# Substitutions in a minibinder against TolC

The target is the type I secretion protein TolC from Pseudomonadota.

Target sequence: MQGAFNHNVSAAAQSADGSQRFSGAIDGTSLALSINIPLYSGGAVQARRRAAEYDVVAQQEALNLTRRQTTQDVRNAFRRVNTDALVIAQRQQAITSAQSALDAIEVGYEVGTRNIVDVLQARQQLFIALRNYSDAKYNYVMDTLLLKQITGLLTPQDIIDLNQWLEEEPVTAAP

Starting binder sequence: DDEEDEAFLEAALELMKEVFGMSDEDAELFKKLVEEKAEKNGGITIMEILQKLLKLFAEFEAEPPEDPKTAIEKVAEALA

The two are predicted to dock like this:
Amino acid sequence: MQGAFNHNVSAAAQSADGSQRFSGAIDGTSLALSINIPLYSGGAVQARRRAAEYDVVAQQEALNLTRRQTTQDVRNAFRRVNTDALVIAQRQQAITSAQSALDAIEVGYEVGTRNIVDVLQARQQLFIALRNYSDAKYNYVMDTLLLKQITGLLTPQDIIDLNQWLEEEPVTAAP
Amino acid sequence: DDEEDEAFLEAALELMKEVFGMSDEDAELFKKLVEEKAEKNGGITIMEILQKLLKLFAEFEAEPPEDPKTAIEKVAEALA
């Protein structure tokens, strides 16, 4: 594993081939730790450069682990937002059903086949459906905002990988 | 970071306009309330303020307050 990151830094250093070294392509917190080491600088400079390179590699590995965890959290959050959107549609249908039932019961009350208790019970069911609909919209907004917050931690490469995952994810996996 | 927080708040307001049908005027008032609370109380994040207000807004949609004074009092309680 060290070969991959040292290879990236070492390849930049080797391309300078003892005159100048550049490692500005190291991702993460490299902080312009690009080391320009002339080959003729002597061994002491080379030893300090190697120690700095090992520190950069260790920081890069910790950052890469964090990025993989964040990408998985984004995928899970995206699935949750998709589920929330479906729940909104389900709650809307429940409102329509509760409204139709109320309308029918109100007609029955007007013609004397239903009493006021029947009407009040039907209105309570409509209120419950309206409350569930508002709650579903709240959850969708909150989960969408959480998704946006998490995606603010992504690199451009993470966004590219996520977009590819979205194109491959079948909609039938959502409830 | 102030610029990230402002961009996030703007995205939240646009989403609320789409999902809850909030008017542009109400969204600006909502924005001012969030910014004032976050400035006066550095121990609370913009997300936490948004969560409290969104929950209250969902409750208002389901059970509209009787008058604007009652609505203002409930907003003040939620932000307290």
């Amino acid at each position: 594993m060290q070969g991959a990151f040292n290879h990236n830094v070492s390849a930049a250093a080797q391309s300078a081939d003892g005159s100048q070294r550049f490692s500005g392509a190291i991702d993460g917190t490299s902080l312009a730790l690009s080391i320009n080491i002339p080959l003729y600088s002597g061994g002491a400079v080379q030893a300090r450069r190697r120690a700095a390179e090992y520190d950069v590699v260790a920081q890069q590995e910790a950052l890469n682990l964090t990025r993989r965890q964040t990408t998985q959290d984004v995928r899970n959050a995206f699935r949750r937002v998709n589920t929330d959107a479906l729940v909104i549609a389900q709650r809307q249908q429940a409102i329509t059903s509760a409204q139709s039932a109320l309308d029918a019961i109100e007609v029955g009350y007007e013609v004397g086949t239903r009493n006021i208790v029947d009407v009040l019970q039907a209105r309570q069911q409509l209120f419950i459906a309206l409350r569930n609909y508002s709650d579903a919209k709240y959850n969708y907004v909150m989960d969408t905002l959480l998704l946006k917050q998490i995606t603010g931690l992504l690199t451009p490469q993470d966004i590219i990988d996520l977009n590819q995952w979205l194109e491959e994810e079948p909609v039938t996996a959502a409830p | 970071d102030d610029e990230e927080d402002e961009a996030f708040l703007e995205a939240a307001l646009e989403l609320m306009k789409e999902v809850f049908g909030m008017s542009d005027e109400d969204a600006e008032l909502f924005k001012k309330l969030v910014e004032e609370k976050a400035e006066k109380n550095g121990g609370i994040t913009i997300m936490e303020i948004l969560q409290k207000l969104l929950k209250l807004f969902a409750e208002f949609e389901a059970e509209p307050p009787e008058d604007p004074k009652t609505a203002i009092e409930k907003v003040a309680e939620a932000l307290a």

All structures and binding effects described here are computed predictions, not measurements.

## 1. Variant L15->A

The binder substitution L15->A ranks worse than the starting design. In helix 1, L15 rests against target V141, T144 and L145. Alanine probably leaves this largely nonpolar patch uncovered, although the variant yields no reliable pose to confirm it.

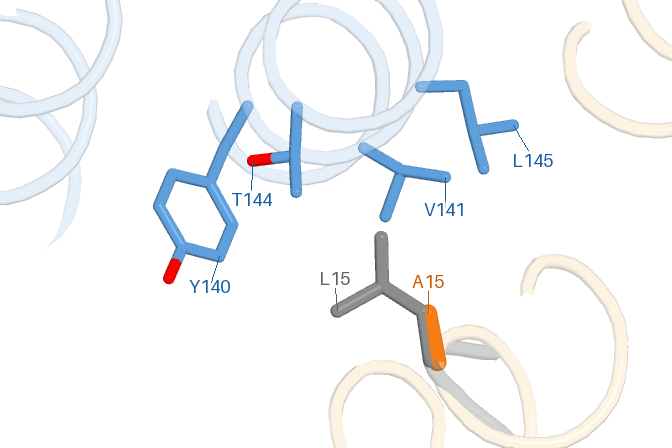
L15->A overlaid on the earlier pose, with the old side chain gray, the new one orange, and target Y140, V141, T144 and L145 blue. The close-ups each come from a single predicted structure, whose polar contacts are dashed; a bond that most other predictions lack is treated as absent in the text.

## 2. Variant F8->L, L15->P

Together, F8->L and L15->P are expected to reduce affinity. Binder F8 lies against target L145 and Q149, next to the patch covered by L15. Leucine offers less surface than phenylalanine, and proline may distort helix 1, but their effects cannot be separated.

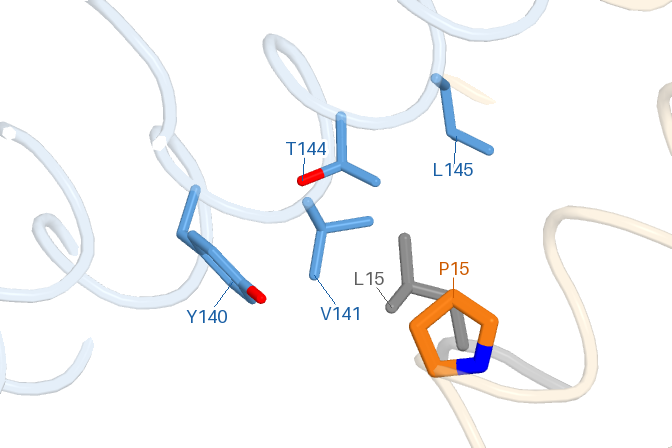
L15->P on the earlier pose, with target V141, T144 and L145.

## 3. Variant Q51->Y, E59->I

The helix 3 pair Q51->Y and E59->I is inferior by the score. Binder Q51 contacts target M142, while E59 only grazes target R131. Tyrosine may be too bulky, or the lost negative charge may matter; the variant cannot be placed well enough to tell.

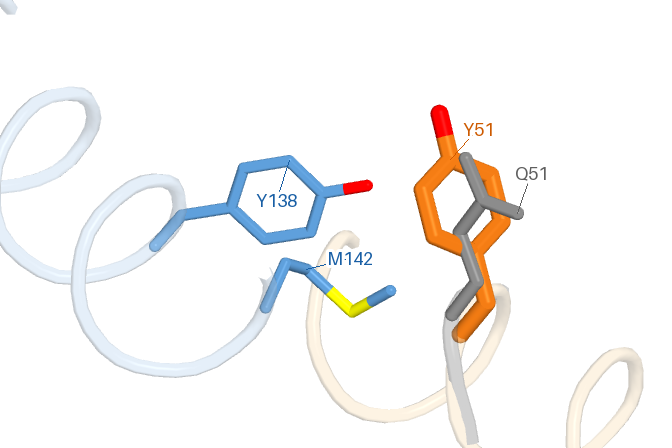
Q51->Y on the earlier pose, with target Y138 and M142.

## 4. Variant F20->Q, L54->P

Predicted affinity decreases sharply with F20->Q and L54->P. Binder F20 and L54 converge from helices 1 and 3 on target Y138 and V141. A polar amide and a helix-breaking proline plausibly undo this hydrophobic cluster from both sides.

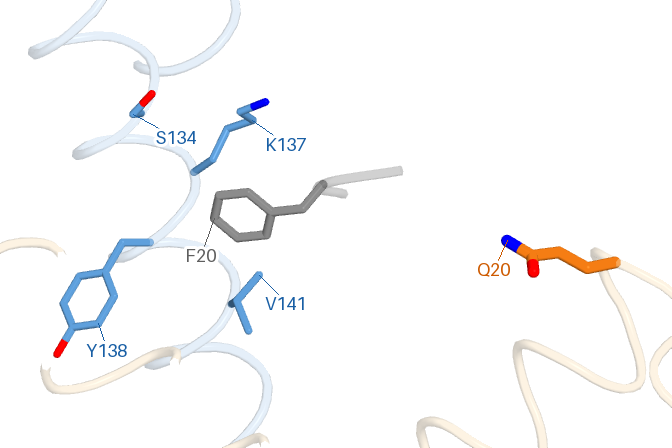
F20->Q on the earlier pose, with target K137, Y138 and V141.

## 5. Variant L15->R

L15->R ranks far worse than the working design, which is still the starting sequence. Arginine brings a long, charged side chain to the place where leucine meets target V141, T144 and L145. The cost of burying that charge could explain why it fares worse than alanine.

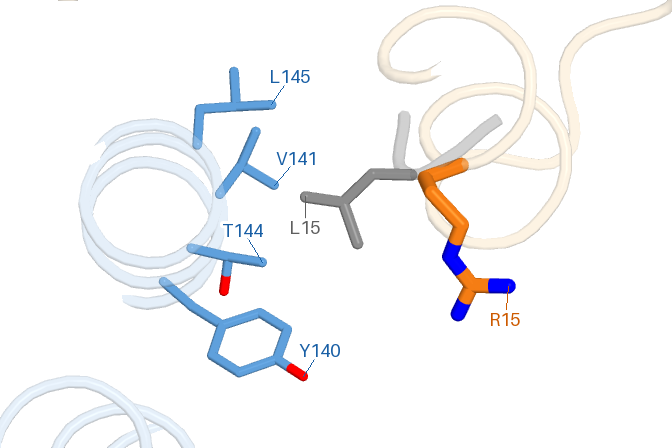
L15->R on the earlier pose, with target V141, T144 and L145.

## 6. Variant M47->A, A58->V

The combination of M47->A and A58->V is predicted to be damaging. Binder M47 reaches target L145, L146 and Q149, and A58 sits against target S134. Shortening the methionine probably sacrifices packing, while valine may crowd the serine, so either could be responsible.

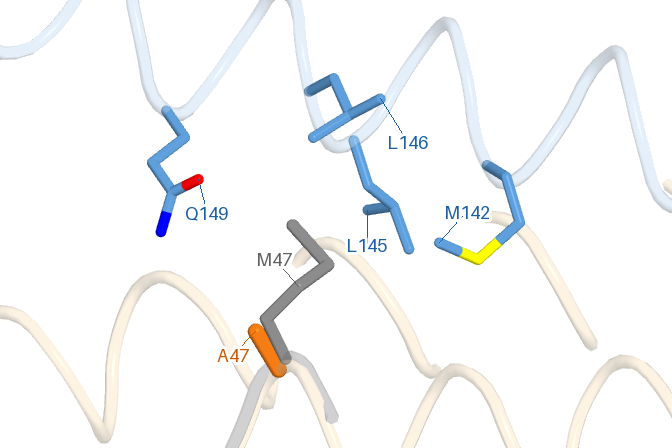
M47->A on the earlier pose, with target L145, L146 and Q149.

## 7. Variant Q51->L, A58->Y

With Q51->L and A58->Y, the binder ranks worse. Leucine removes a polar group beside target M142, and tyrosine puts a large ring where a methyl group meets target S134. Limited room at position 58 would fit this and the preceding variant, though neither isolates it.

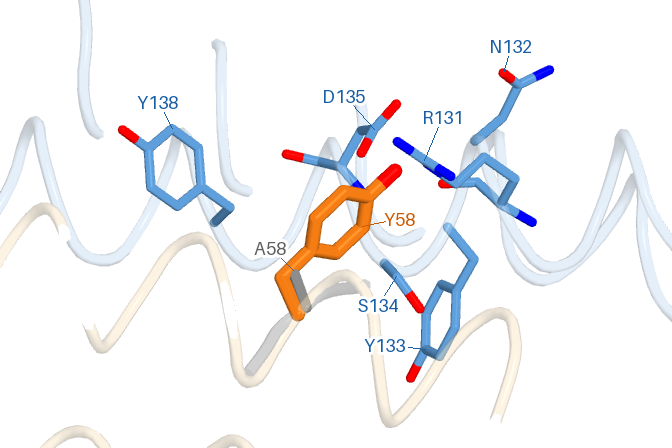
A58->Y on the earlier pose, with target R131, S134, D135 and Y138.

## 8. Variant L15->I

L15->I is expected to reduce affinity. Isoleucine matches leucine in size and hydrophobic character but branches closer to the backbone. The surface formed by target V141, T144 and L145 therefore seems sensitive to shape, although isoleucine's lower helix propensity could also contribute.

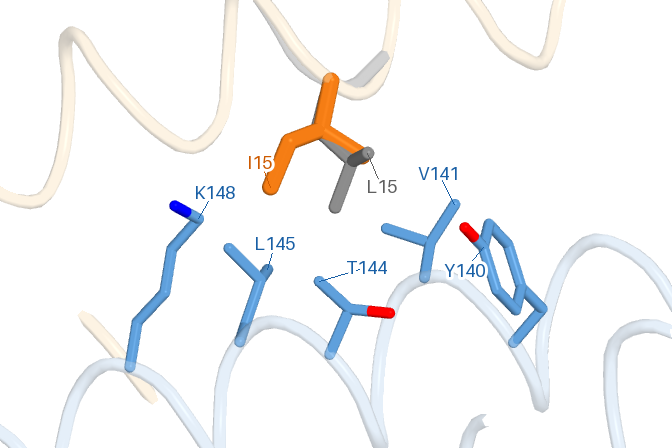
L15->I on the earlier pose, with target V141, T144, L145 and K148.

## 9. Variant F8->Y, A12->T

The variant carrying F8->Y and A12->T is greatly inferior by the score. Both original binder residues touch target L145, and both replacements add bulk and a hydroxyl group. A leucine side chain offers no hydrogen-bond partner, so crowding and buried polarity are both possible causes.

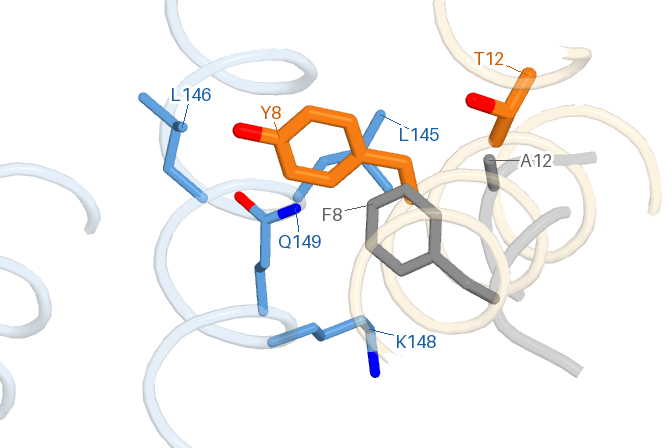
F8->Y and A12->T on the earlier pose, with target L145, K148 and Q149.

## 10. Variant F8->M, V19->I

Predicted affinity increases with F8->M and V19->I, and both enter the working design. In a shifted pose, binder M8 retains target L145 and Q149 and also reaches K148. Binder I19 meets target K137, Y140 and V141, as valine does. Methionine's flexibility and isoleucine's extra carbon may each improve the fit, but neither can be credited alone.

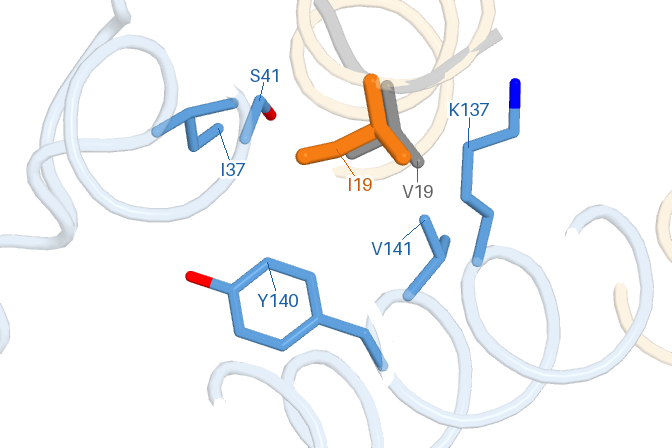
V19->I, with the old binder overlaid on the new pose beside target K137, Y140 and V141.

## 11. Variant E14->L, M47->L

Against the new working design, E14->L with M47->L ranks far worse. Binder E14 has no persistent target contact, while M47 now lies on target L145 and L146. Leucine may lack methionine's reach, but these contacts do not readily explain so large a loss.

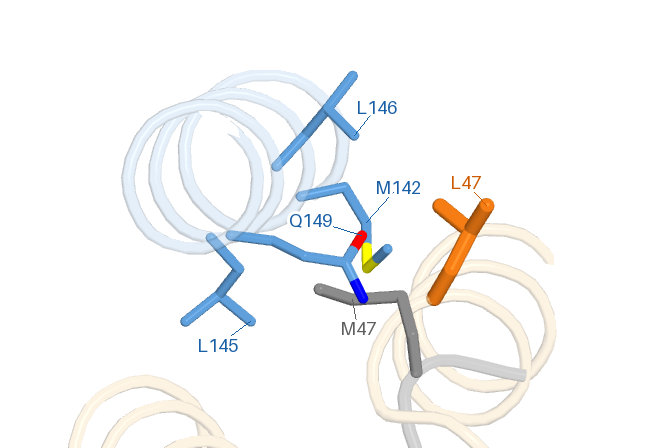
M47->L on the earlier pose, with target M142, L145 and L146.

## 12. Variant E18->I, F20->W

E18->I and F20->W are together predicted to be severely damaging. Binder E18 does not consistently touch the target, whereas F20 fits against target K137, Y138 and V141. The larger indole may overfill this site, though losing the glutamate could also matter.

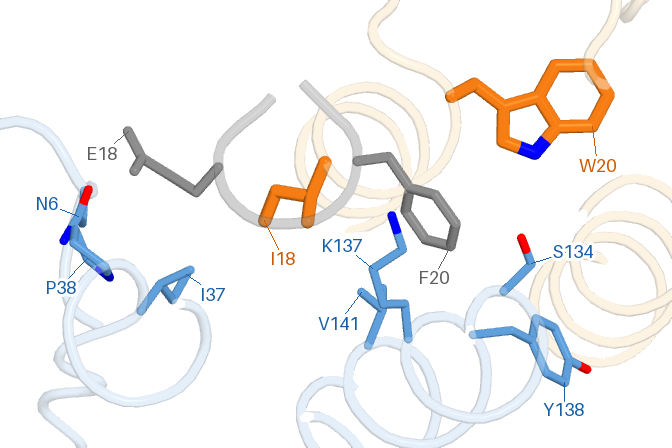
F20->W and E18->I on the earlier pose, with target residues including K137, Y138 and V141.

## 13. Variant F20->M, E61->I

Combining F20->M with E61->I is expected to reduce affinity greatly. Methionine removes the aromatic ring beside target Y138. Binder E61 forms a hydrogen bond to target S134 and a salt bridge with K137, neither of which an isoleucine side chain can supply. Both losses may contribute.

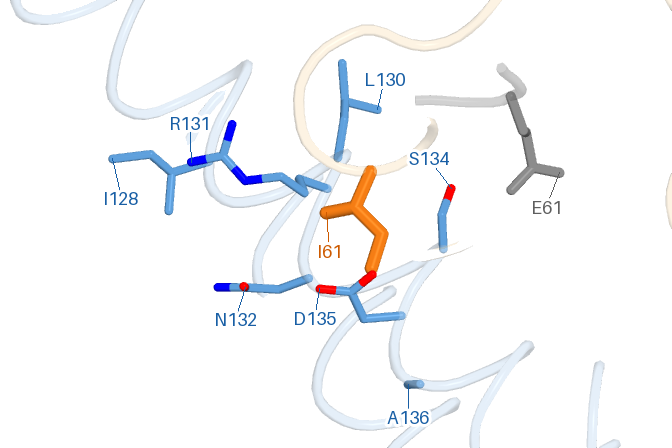
E61->I on the earlier pose, with target L130, R131 and S134.

## 14. Variant M8->R, E18->V

The pair M8->R and E18->V is far inferior by the score. Binder M8 contacts target L145, K148 and Q149, so arginine would bring positive charge near both a leucine and a lysine. That mismatch is a plausible cause, although an indirect effect from position 18 cannot be excluded.

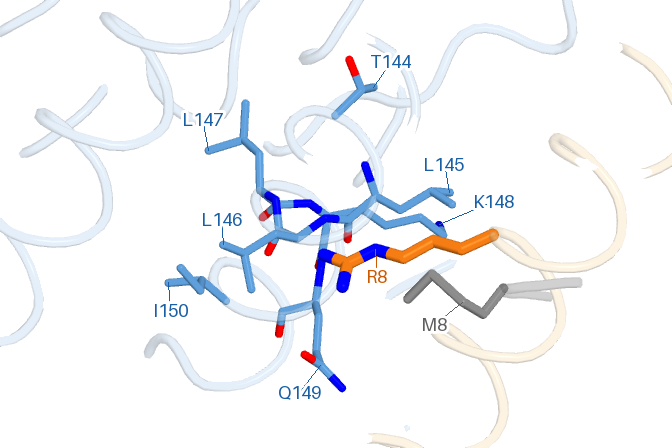
M8->R on the earlier pose, with target L145, K148 and Q149.

## 15. Variant Q51->I, L54->Y

Predicted affinity decreases steeply with Q51->I and L54->Y. In the working design, Q51 hydrogen-bonds to target Y138 and touches M142, while L54 nestles among target Y138, V141 and M142. Isoleucine cannot keep the hydrogen bond, and tyrosine may be too large for the space.

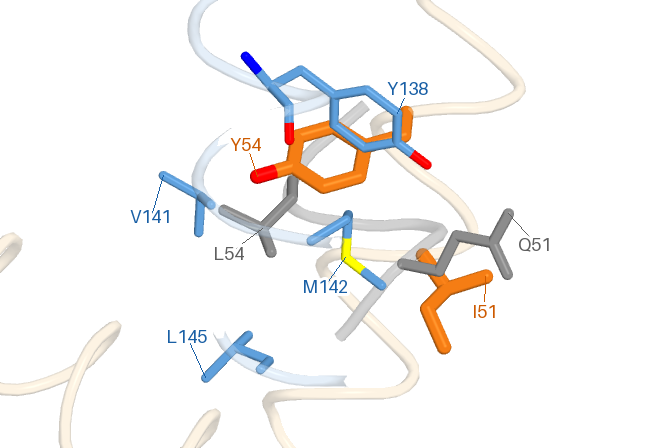
L54->Y and Q51->I on the earlier pose, with target Y138, V141 and M142.

## 16. Variant L13->G, I19->A

L13->G with I19->A ranks worse. The binder adopts a different pose, in which A19 touches target K137 and makes a backbone hydrogen bond to it, but lacks isoleucine's contacts with Y140 and V141. Position 13 has no lasting target contact in either design, though glycine may loosen helix 1.

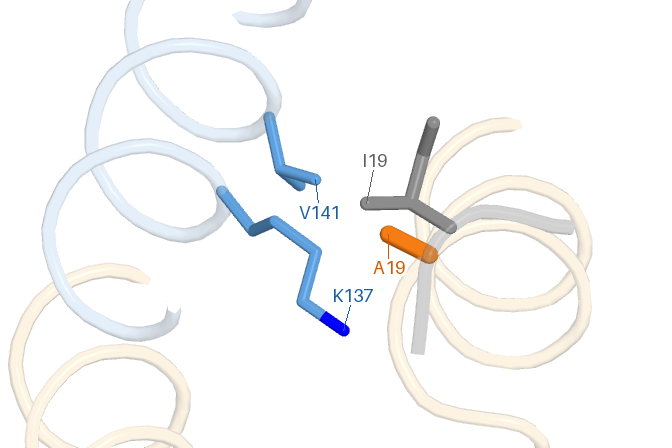
I19->A, with the old binder overlaid on the new pose beside target K137 and V141.

## 17. Variant E59->D, T70->E

E59->D and T70->E are jointly predicted to be advantageous, and both are carried forward. Binder E59 has no stable target partner, but in the shifted pose D59 forms a salt bridge with target R131, and binder K55 forms one with target D135. These pairings may outweigh the new proximity of like charges (D59 to D135, K55 to R131) and the lost contact between binder A58 and target S134. Position 70, in helix 4, makes no sustained target contact before or after, yet could act indirectly.

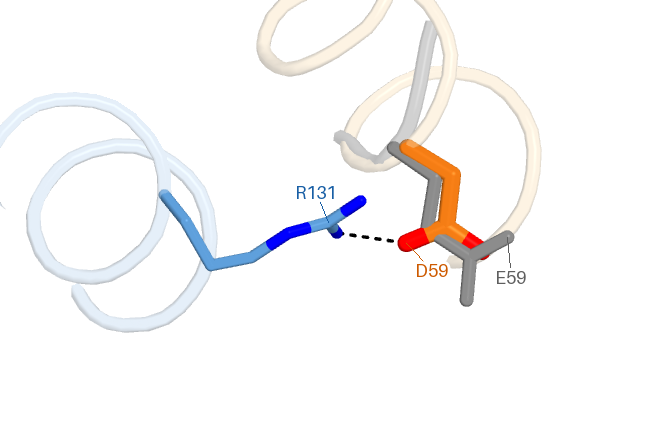
E59->D, shown with target R131.

## 18. Variant L54->V

L54->V is superior by the score and joins the working design. Valine keeps leucine's contacts with target Y138, V141 and M142. As the pose shifts, binder M16 reaches target V141 and binder A58 regains target S134. The smaller side chain may let the neighboring surfaces settle together, consistent with the poor result of the variant containing tyrosine here; proline, though also small, probably disturbs the helix.

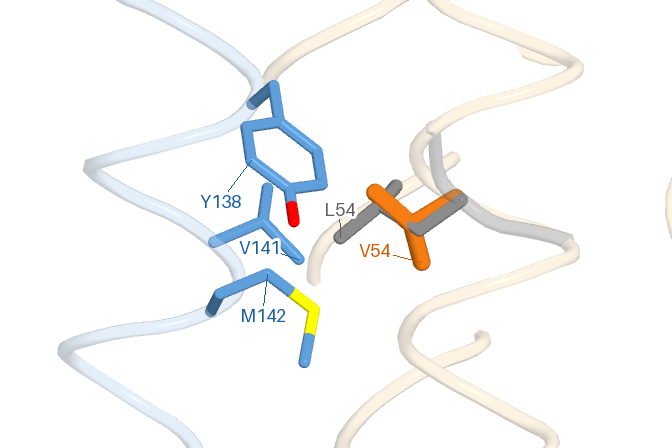
L54->V, with the old binder overlaid on the new pose beside target Y138, V141 and M142.

## What the predictions favor against TolC

Variant 18 is the best design overall and ranks far better than the start. It carries F8->M, V19->I, L54->V, E59->D and T70->E, and its interface is predicted with confidence.

Final binder sequence: DDEEDEAMLEAALELMKEIFGMSDEDAELFKKLVEEKAEKNGGITIMEILQKLVKLFADFEAEPPEDPKEAIEKVAEALA

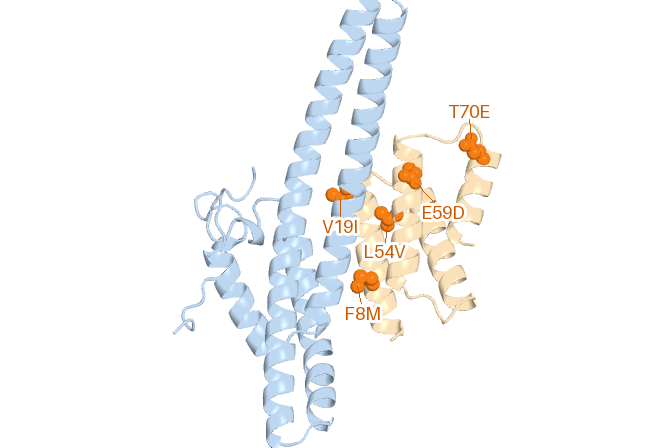
The final complex, with the target pale blue, the binder pale orange, and side chains that differ from the start as orange spheres.

The predictions favor closely fitted nonpolar side chains over target Y138, V141, M142 and L145. Single substitutions give the clearest evidence: leucine is preferred at binder position 15, and valine over leucine at 54. Paired substitutions suggest methionine at 8 and 47, isoleucine at 19, phenylalanine at 20, and small alanines at 12 and 58.

Around this core, the favored design uses polar side chains: binder Q51 pairs with target Y138, K55 with target D135, and E61 with target S134 and K137. The role of binder D59 is less certain, since in the final pose it stays near target D135 without its salt bridge to R131.

The predictions disfavor shortening, rebranching or charging binder L15. With less certainty, because the substitutions come in pairs, they also argue against proline or glycine in the contacting helices, polar or charged groups at 8, 12 and 20, and larger aromatic side chains at 20, 51, 54 and 58.